User: Which surface of dihydrofolate reductase from Bacteroidota does this nanobody cover?
Target sequence: MISLIAAVAENNVIGKNNKLPWYLPEDLKYFKRITDGHHVIMGRGTYESLGNALSGRTNIIITRQKDYDAPQCIIVGDLKSAFTYAEEHDEAEVFVLGGGDVFSQALSWADKIYITRIFHSFPGDTFFPEFSSAEWILISEERHDADTRNKYSFAFQVYEYIKR
Starting nanobody, the first baseline: QVQLVESGGGLAKPGGSLRLSCVATGTIPNIVVMGWYRQAPGKDRELVAEITSDGGTNYADSVKGRFTISRDDAKNAVYLQMSDLKSEDTAVYYCNIKTLLSWLDGDDKSNYWGQGTRVTVSS

Computed backbone of the complex, before any changes:
Amino acid sequence: MISLIAAVAENNVIGKNNKLPWYLPEDLKYFKRITDGHHVIMGRGTYESLGNALSGRTNIIITRQKDYDAPQCIIVGDLKSAFTYAEEHDEAEVFVLGGGDVFSQALSWADKIYITRIFHSFPGDTFFPEFSSAEWILISEERHDADTRNKYSFAFQVYEYIKR
Amino acid sequence: QVQLVESGGGLAKPGGSLRLSCVATGTIPNIVVMGWYRQAPGKDRELVAEITSDGGTNYADSVKGRFTISRDDAKNAVYLQMSDLKSEDTAVYYCNIKTLLSWLDGDDKSNYWGQGTRVTVSS
């Protein structure tokens, strides 16, 4: 199973200058809870914005640089190689973390999309790819009000691809 | 590789002021929280103030109205303006940053700390 996971603003922004425009600690805890113990796939830019490998997960970095220095990570040249690696290592659900180009490529392969929908618009330069309601069904939604630590209201949404 | 460089500590009299500075240098990861902690002799390290990437602030009750935290994202810097200093403010002050990685790992202990700058308030 191939899943995308992202936090997405009301105006579809996912980032600005390789940073999140928001601070939502409840979403960060959710991300860990969903991805812990799994293979995770990211582009080089996303890895560099993190600064190191995510603990408790198998980190797969997509880059064309064969000698790329990413300790404790699996380096692959393309998205298809990343999926093949996860499958060969008995991964039940692999998560694509971004960035925007990797999301756009991965969408045609994906079975599920985990979206944290932030009910606020932000200026940004990176966006989540468009996906059709004719092909994707919202199967779960959990709403959360803003509070003292989470400045914006949001919802945890899960979309499932309509099988053919 | 992030390095935190602290400055502005020293000796002050009660009622005086100091401004602490901390600059992050090196390959700067995605910083989500910047802050100041302090540790007095024989006590645990405690939060003084923090500022989030979206501008939210949080202060310890003991410093509210006397201390102000600010950040300069162009310089990757965090500042603590300390006013109306009291003897109970005597401590080593530590700059702290929390990166996106430390939150996604759920391990608060893997964030970055400065070496500390001493503040002494005595008559």
């Amino acid at each position: 199973m191939i899943s995308l996971i992202a936090a997405v603003a009301e105006n579809n922004v996912i980032g600005k200058n390789n940073k999140l425009p928001w601070y939502l600690p409840e979403d960060l805890k959710y991300f860990k809870r969903i991805t812990d113990g799994h293979h995770v796939i990211m582009g080089r830019g996303t890895y560099e914005s993190l600064g190191n490998a995510l603990s408790g997960r198998t980190n797969i970095i997509i880059t064309r640089q064969k000698d790329y220095d990413a300790p404790q990570c699996i380096i692959v040249g393309d998205l298809k190689s990343a999926f093949t690696y996860a499958e060969e290592h008995d991964e039940a659900e692999v998560f694509v973390l971004g960035g925007g180009d990797v999301f756009s490529q991965a969408l045609s392969w994906a079975d599920k999309i985990y979206i944290t929908r932030i009910f606020h618009s932000f200026p940004g330069d990176t966006f989540f790819p468009e996906f059709s309601s004719a092909e994707w069904i919202l199967i779960s939604e959990e709403r959360h009000d803003a509070d003292t630590r989470n400045k914006y209201s949001f919802a945890f949404q899960v979309y499932e691809y309509i099988k053919r | 590789q992030v390095q935190l460089v602290e400055s502005g500590g020293g000796l002050a009299k009660p009622g005086g002021s100091l401004r602490l500075s901390c600059v992050a240098t090196g390959t700067i990861p995605n910083i989500v929280v910047m802050g100041w902690y302090r540790q007095a002799p024989g006590k645990d390290r405690e939060l003084v103030a923090e500022i989030t990437s979206d501008g939210g602030t949080n202060y310890a009750d003991s410093v509210k109205g006397r201390f102000t935290i600010s950040r300069d994202d162009a310089k990757n810097a965090v500042y603590l303006q300390m006013s109306d200093l009291k003897s109970e403010d005597t401590a080593v002050y530590y700059c702290n940053i929390k990166t996106l990685l430390s939150w996604l790992d759920g391990d608060d202990k893997s964030n970055y700390w400065g070496q500390g700058t001493r503040v002494t308030v005595s008559s």

Model: It covers a patch that mixes greasy and polar residues: the target's loop around Leu20 and Tyr23, the helix carrying Pro25, Leu28, Phe31 and Lys32, and the stretch from Ser49 to Arg57. The binder's CDR3 does most of the work. Its Leu100, Leu101, Trp103 and Leu104 pack on that patch, while Asp105 forms a salt bridge with the target's Arg57. CDR1 and CDR2 lean mainly on the target's Tyr23. Both chains are numbered sequentially, so these are not standard antibody numbers. All the structures and binding outcomes here are computed; none has been measured.

User: Start with V33F in CDR1 and D54Q in CDR2. Val33 packs on the target's Tyr23, and Asp54's side chain hydrogen-bonds to that residue's backbone. In which direction does V33F with D54Q push binding?

Model: Downward, and by a large margin in the predictions, so the baseline stands. The model finds no dependable placement for the variant, which leaves no new contacts to read. One possible reason is that phenylalanine is too bulky for position 33, but the round doesn't separate the two mutations.

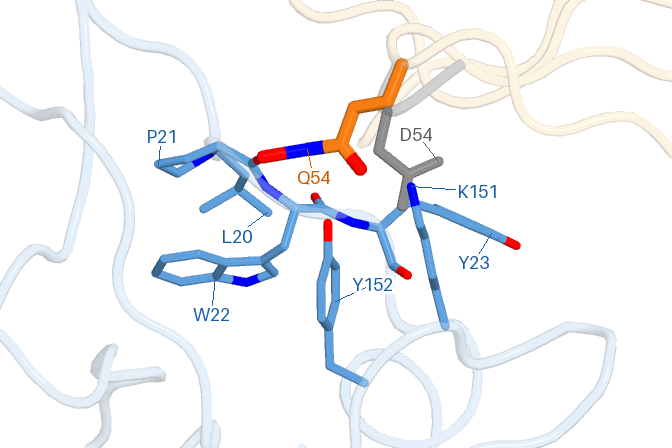
Close-up of D54Q, with the old side chain gray, the new one orange and target residues, including Tyr23 and Lys151, blue. In every panel, a dashed line is a polar contact in that particular model; some don't hold up in repeat predictions, and the text doesn't count them.

User: Next are K98G, S110Y and N111R, all in CDR3. None of the old residues holds a steady contact with the target. I'm tempted to drop this trio from the panel. Would that mean missing a better binder?

Model: No, it is predicted to bind about the same, and the baseline is unchanged. Tyr110 only grazes the target's Asn52, while Gly98 and Arg111 touch nothing steadily. These positions probably sit too far from the main contacts to matter much.

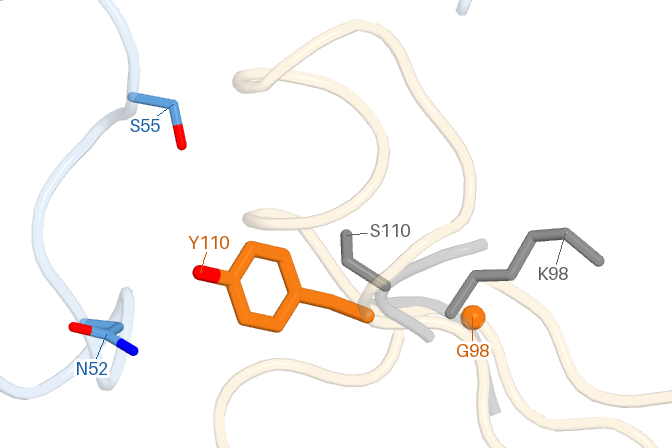
Close-up of S110Y and K98G near the target's Asn52 and Ser55.

User: Now L104W and D105H, side by side in CDR3. Leu104 packs on the target's Leu28, Phe31 and Leu54, and its backbone bonds to Arg57. Asp105 has the Arg57 salt bridge plus hydrogen bonds to Lys32 and Ser55. Will the target be bound less tightly after L104W and D105H?

Model: Yes, much less tightly, according to the predictions. The baseline stays, and again there is no trustworthy pose to inspect. Tryptophan may be too large for the space leucine fills, though the loss of Asp105's negative charge can't be ruled out as a cause.

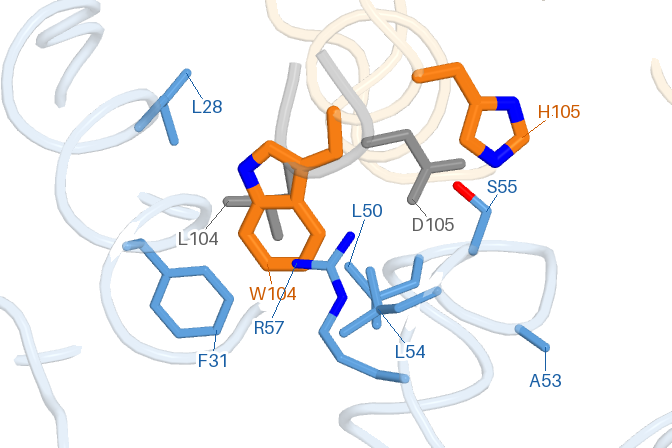
Close-up of L104W and D105H, with the target's Leu28, Phe31, Leu54 and Arg57 among the residues drawn.

User: Take P29R in CDR1 with D105V in CDR3. Pro29 only brushes the target's Ser49 and Leu50; Asp105 has the polar contacts just described. Does P29R with D105V weaken binding?

Model: No, the pair is predicted to strengthen it, so both mutations enter the baseline. Arg29's side chain hydrogen-bonds to the backbone of the target's Glu48. Val105 gives up the salt bridge and packs on Leu54. A greasy side chain plausibly suits that leucine, but the gain belongs to the pair.

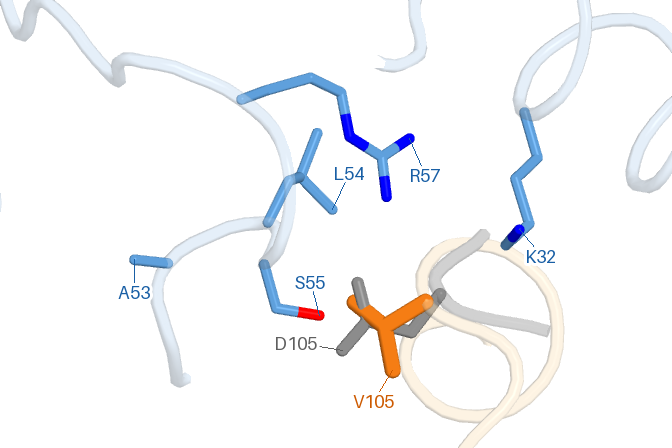
Close-up of D105V beside the target's Lys32, Leu54, Ser55 and Arg57.

User: W103F is a single mutation in CDR3. Trp103 now packs on the target's Tyr23, Pro25, Leu28 and Lys29, and hydrogen-bonds to Tyr23. Does W103F leave binding intact?

Model: Yes, and it improves it, by the model's estimate. Phe103 joins the baseline. It keeps the packing on Tyr23 and Leu28 but loses the hydrogen bond and the other two contacts. Perhaps the smaller ring simply fits more easily; the contact count alone wouldn't suggest a gain.

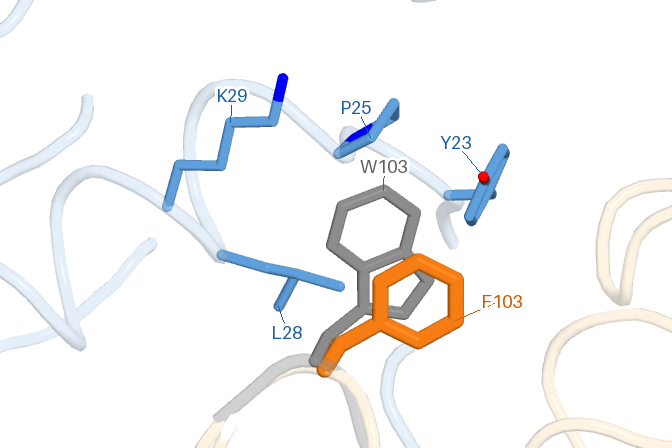
Close-up of W103F against the target's Tyr23, Pro25, Leu28 and Lys29.

User: Consider S53G in CDR2 with L101V and F103Y in CDR3. Ser53 lightly touches the target's Trp22 and Tyr23, Leu101 packs on Asn52, and Phe103 packs on Tyr23 and Leu28. Tell me whether this trio affects how the binder binds the target.

Model: It seems to: predicted binding weakens sharply, and the baseline holds. Yet Tyr103 keeps Phe103's packing and adds a hydrogen bond to Tyr23, and Val101 reaches both Leu50 and Asn52. Gly53 loses its light touch, and Asp54 loses its bond to Tyr23. These changes don't clearly explain so large a drop.

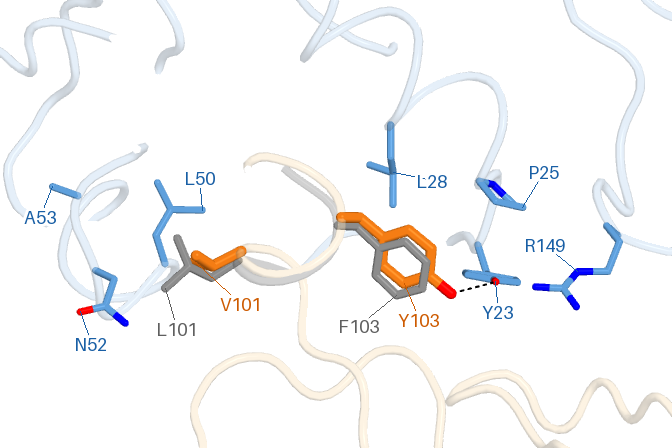
Close-up of F103Y and L101V, with the target's Tyr23, Leu28, Leu50 and Asn52 among the residues drawn.

User: Next come R29D in CDR1 and K98G and F103Q in CDR3. Arg29 bonds to Glu48's backbone and packs on the target's Gly51, Lys98 touches nothing steadily, and Phe103 packs on Tyr23 and Leu28. In which direction does the trio push binding?

Model: Upward, in the predictions, and all three mutations are carried forward. Gln103 hydrogen-bonds to Tyr23 and still packs on Leu28, whereas Asp29 and Gly98 make no steady contact. Elsewhere, the binder's Asn58 now meets the target's Thr148. A polar side chain may suit Tyr23's hydroxyl, but no single mutation can claim the gain.

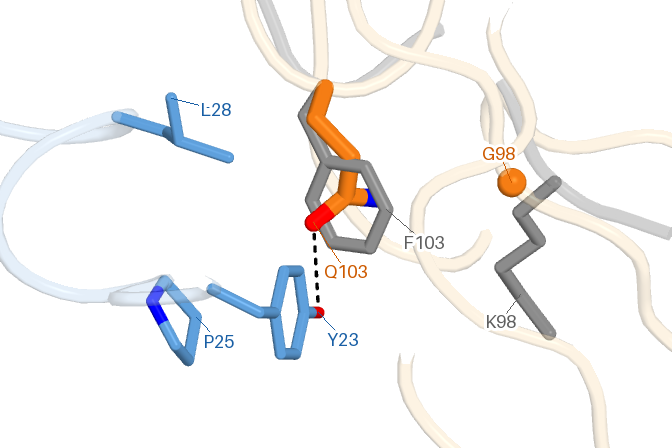
Close-up of F103Q and K98G near the target's Tyr23, Pro25 and Leu28.

User: Now three CDR3 mutations: L100W, Q103R and L104G. Leu100 packs on the target's Leu50, Gln103 holds Tyr23 and Leu28, and Leu104 still packs on Leu28, Phe31 and Leu54. I'm tempted to drop this set. Would that mean missing a better binder?

Model: No, drop it; predicted binding falls steeply and the baseline stays. The model offers no reliable pose. Glycine has no side chain to fill Leu104's greasy site, a likely part of the problem, though the other two changes may contribute.

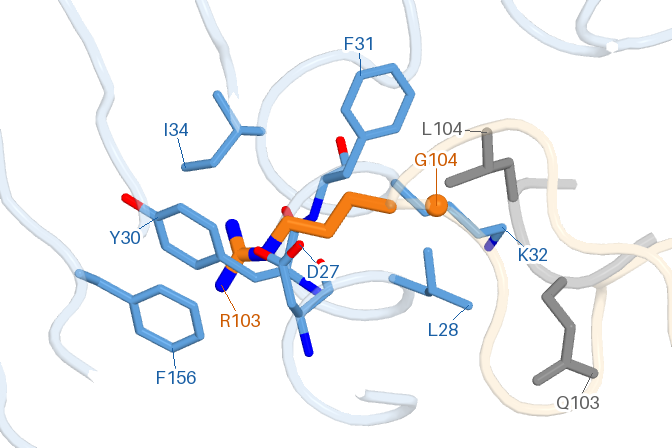
Close-up of Q103R and L104G laid onto the earlier design's pose, with the target's Leu28, Phe31 and Lys32 among the residues drawn.

User: Try T52S and S53P in CDR2 with L104Y in CDR3. Thr52 packs on Tyr23, Ser53 lightly touches Trp22 and Tyr23, and Leu104 keeps its greasy contacts and its backbone bond to Arg57. Will the target be bound less tightly after these?

Model: Yes, far less tightly by prediction, so the baseline remains. Ser52 still packs on Tyr23 and Pro53 packs on Trp22. Tyr104 keeps Phe31 and the backbone bond but loses Leu28 and Leu54. That lost greasy packing may matter, as may the loss of Asn58's contacts with Thr148.

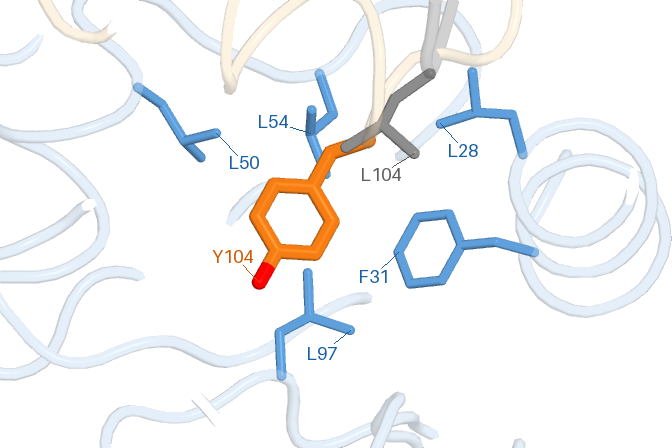
Close-up of L104Y, with the target's Leu28, Phe31 and Leu54 among the residues drawn.

User: Here are L100F, V105I and D108E, all in CDR3. Leu100 packs on Leu50, Val105 packs on Leu54, and Asp108 forms a salt bridge with the target's Arg149. Does this trio weaken binding?

Model: Yes, it does, heavily, in the predictions. The baseline is kept. Phe100 packs on Leu20 and Leu50, and Ile105 still packs on Leu54, but Glu108 has no steady contact. Losing the salt bridge to Arg149 is a plausible cost, although glutamate carries the same charge and the other mutations may share the blame.

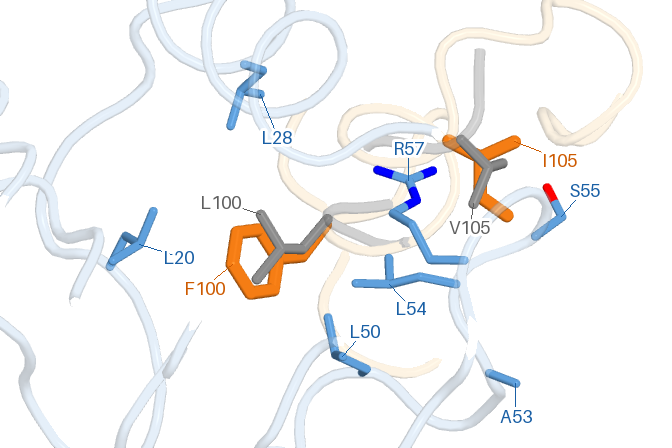
Close-up of V105I and L100F, with the target's Leu20, Leu50 and Leu54 among the residues drawn.

User: What about V105L alone? Val105 packs on the target's Leu54. Does V105L leave binding intact?

Model: No, it is predicted to impair binding, plainly though not drastically, and Val105 stays in the baseline. Leu105 packs on Leu54 and Ser55, and its backbone bonds to Lys32. Those are more contacts, not fewer, so they don't explain the decline. The extra bulk may carry a cost they don't show.

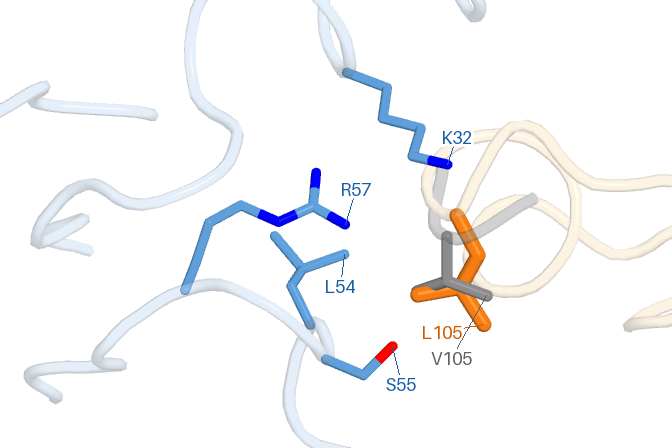
Close-up of V105L beside the target's Lys32, Leu54, Ser55 and Arg57.

User: Then V105D, which puts the original aspartate back in place of the valine on Leu54. Tell me whether V105D affects how the binder binds the target.

Model: It doesn't appear to; predicted binding is about the same, and the baseline keeps valine. Asp105 regains the salt bridge with Arg57 and hydrogen bonds to Lys32 and Ser55, but loses the packing on Leu54. The polar and greasy contacts seem to trade evenly here.

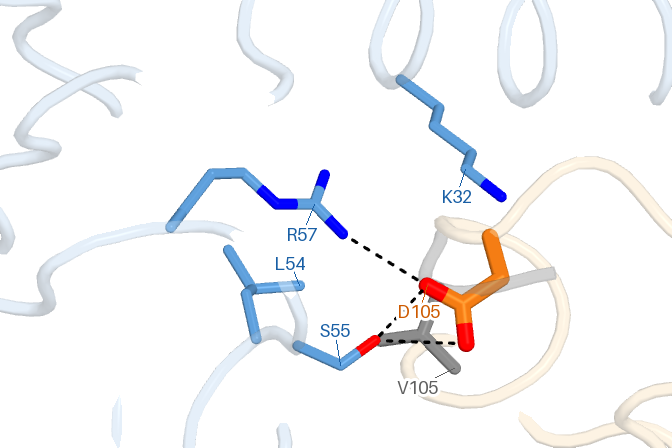
Close-up of V105D beside the target's Lys32, Leu54, Ser55 and Arg57.

User: L100D is another single mutation in CDR3, where Leu100 packs on the target's Leu50. In which direction does L100D push binding?

Model: Downward, with a large predicted loss, and the baseline is unchanged. No confident placement emerges. A charged side chain is probably a poor match for the greasy surface around Leu50.

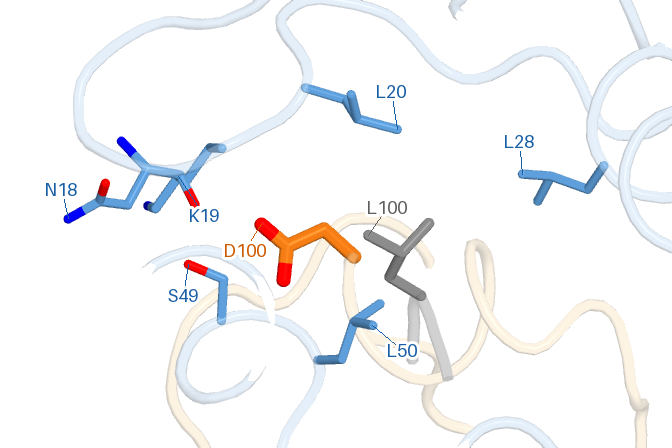
Close-up of L100D, with the target's Leu20, Leu28 and Leu50 among the residues drawn.

User: D54G is in CDR2. Asp54 packs on Trp22, and its side chain hydrogen-bonds to Tyr23's backbone. I'm tempted to drop D54G from the panel. Would that mean missing a better binder?

Model: No, it is expected to bind about the same, so the baseline keeps Asp54. Gly54 has no steady contact, though the backbone of the binder's Thr57 gains a bond to the target's Lys151. Asp54's contacts appear to add little overall.

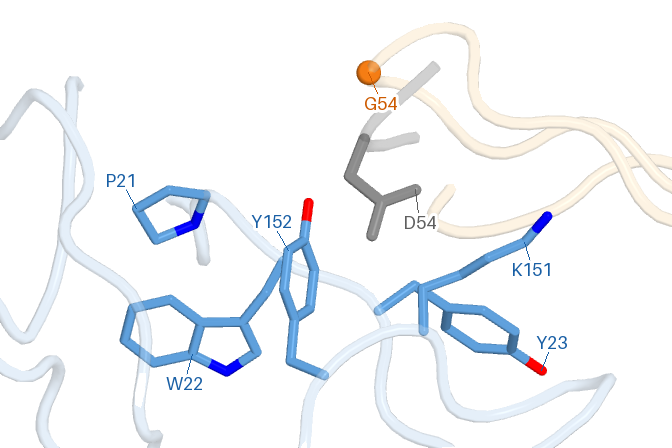
Close-up of D54G near the target's Trp22, Tyr23 and Lys151.

User: Now V33R in CDR1 with E50K and T52R in CDR2. Val33 and Thr52 pack on Tyr23, while Glu50 forms a salt bridge with the target's Arg149. Will the target be bound less tightly after these?

Model: Yes, much less tightly, the model predicts, and the baseline stands. Arg33 and Lys50 make no steady contact. Arg52 packs on Tyr23 and Arg149 and bonds to Thr148's backbone. All three mutations add positive charge near a positively charged arginine, which probably hurts, though their effects can't be separated.

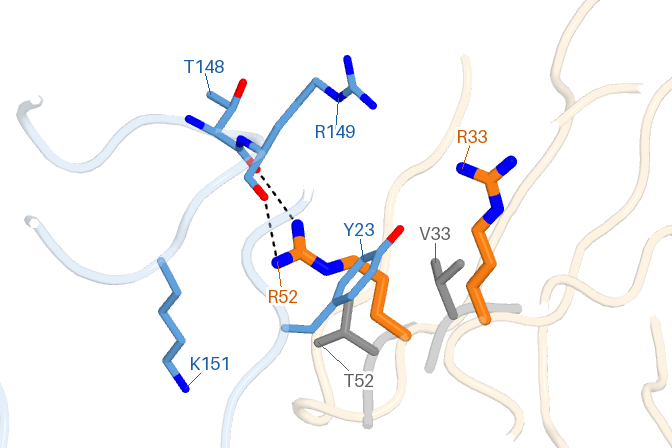
Close-up of T52R and V33R near the target's Tyr23, Thr148, Arg149 and Lys151.

User: T52E tests that CDR2 position alone, with the opposite charge. Thr52 packs on Tyr23. Does T52E weaken binding?

Model: Yes, it does, by a wide predicted margin, so threonine remains in the baseline. Glu52 still packs on Tyr23 and gains a salt bridge with the target's Lys151. But Asn58 loses Thr148 and Asp108 loses Arg149, and the new bridge apparently doesn't repay those losses.

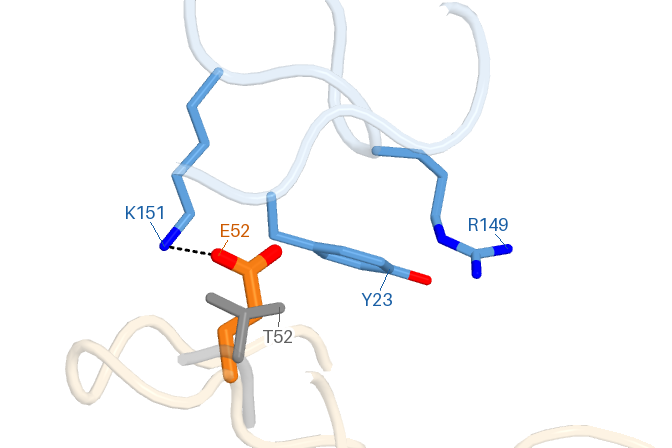
Close-up of T52E near the target's Tyr23, Arg149 and Lys151.

User: Consider S53M in CDR2 and G106E in CDR3. Ser53 lightly touches Trp22 and Tyr23, and Gly106 only skims the target's Lys32. Does the pair leave binding intact?

Model: No, it is predicted to impair binding, a plain loss that leaves the baseline as it was. Met53 has no steady contact. Glu106 forms a salt bridge with Lys32, but Asp108 loses its own with Arg149. One bridge may be gained at the other's expense.

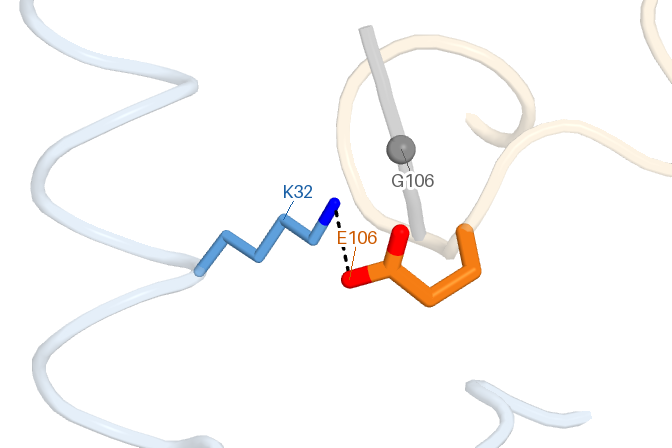
Close-up of G106E beside the target's Lys32.

User: Which design stands as the overall best?

Model: The baseline set by R29D, K98G and F103Q. Relative to the starting nanobody it carries P29D, K98G, W103Q and D105V, and it is predicted to bind far better.
Best design: QVQLVESGGGLAKPGGSLRLSCVATGTIDNIVVMGWYRQAPGKDRELVAEITSDGGTNYADSVKGRFTISRDDAKNAVYLQMSDLKSEDTAVYYCNIGTLLSQLVGDDKSNYWGQGTRVTVSS

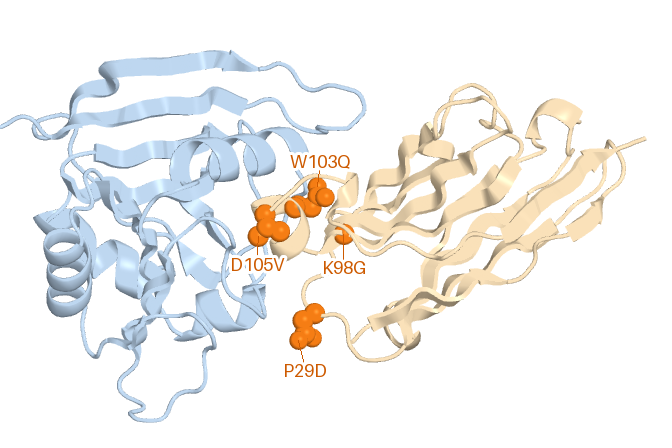
The whole final complex, with the target pale blue, the binder pale orange and the side chains that differ from the start shown as orange spheres.

User: So what does this target want from a binder?

Model: The predictions favor greasy, leucine-sized side chains at 100 and 104, facing the target's Leu50 and its Leu28, Phe31 and Leu54. Every replacement tried there did far worse, though only L100D was tested alone. At 103, phenylalanine beat tryptophan, and glutamine arrived with a further gain alongside other mutations; tyrosine and arginine appeared only in losing combinations. At 105, valine and aspartate are about equal, while leucine is worse.

Small Thr52 is favored against Tyr23: glutamate alone cost a lot, and serine and arginine fared badly in company. Val33 also looks worth keeping, on less certain evidence. Acids at 50 and 108 suit the target's Arg149, though neither was tested alone. Position 54 tolerates glycine.

What the predictions advise against is charge at 100, extra bulk at 105, and new salt bridges that cost existing contacts. More contacts did not reliably mean better predicted binding.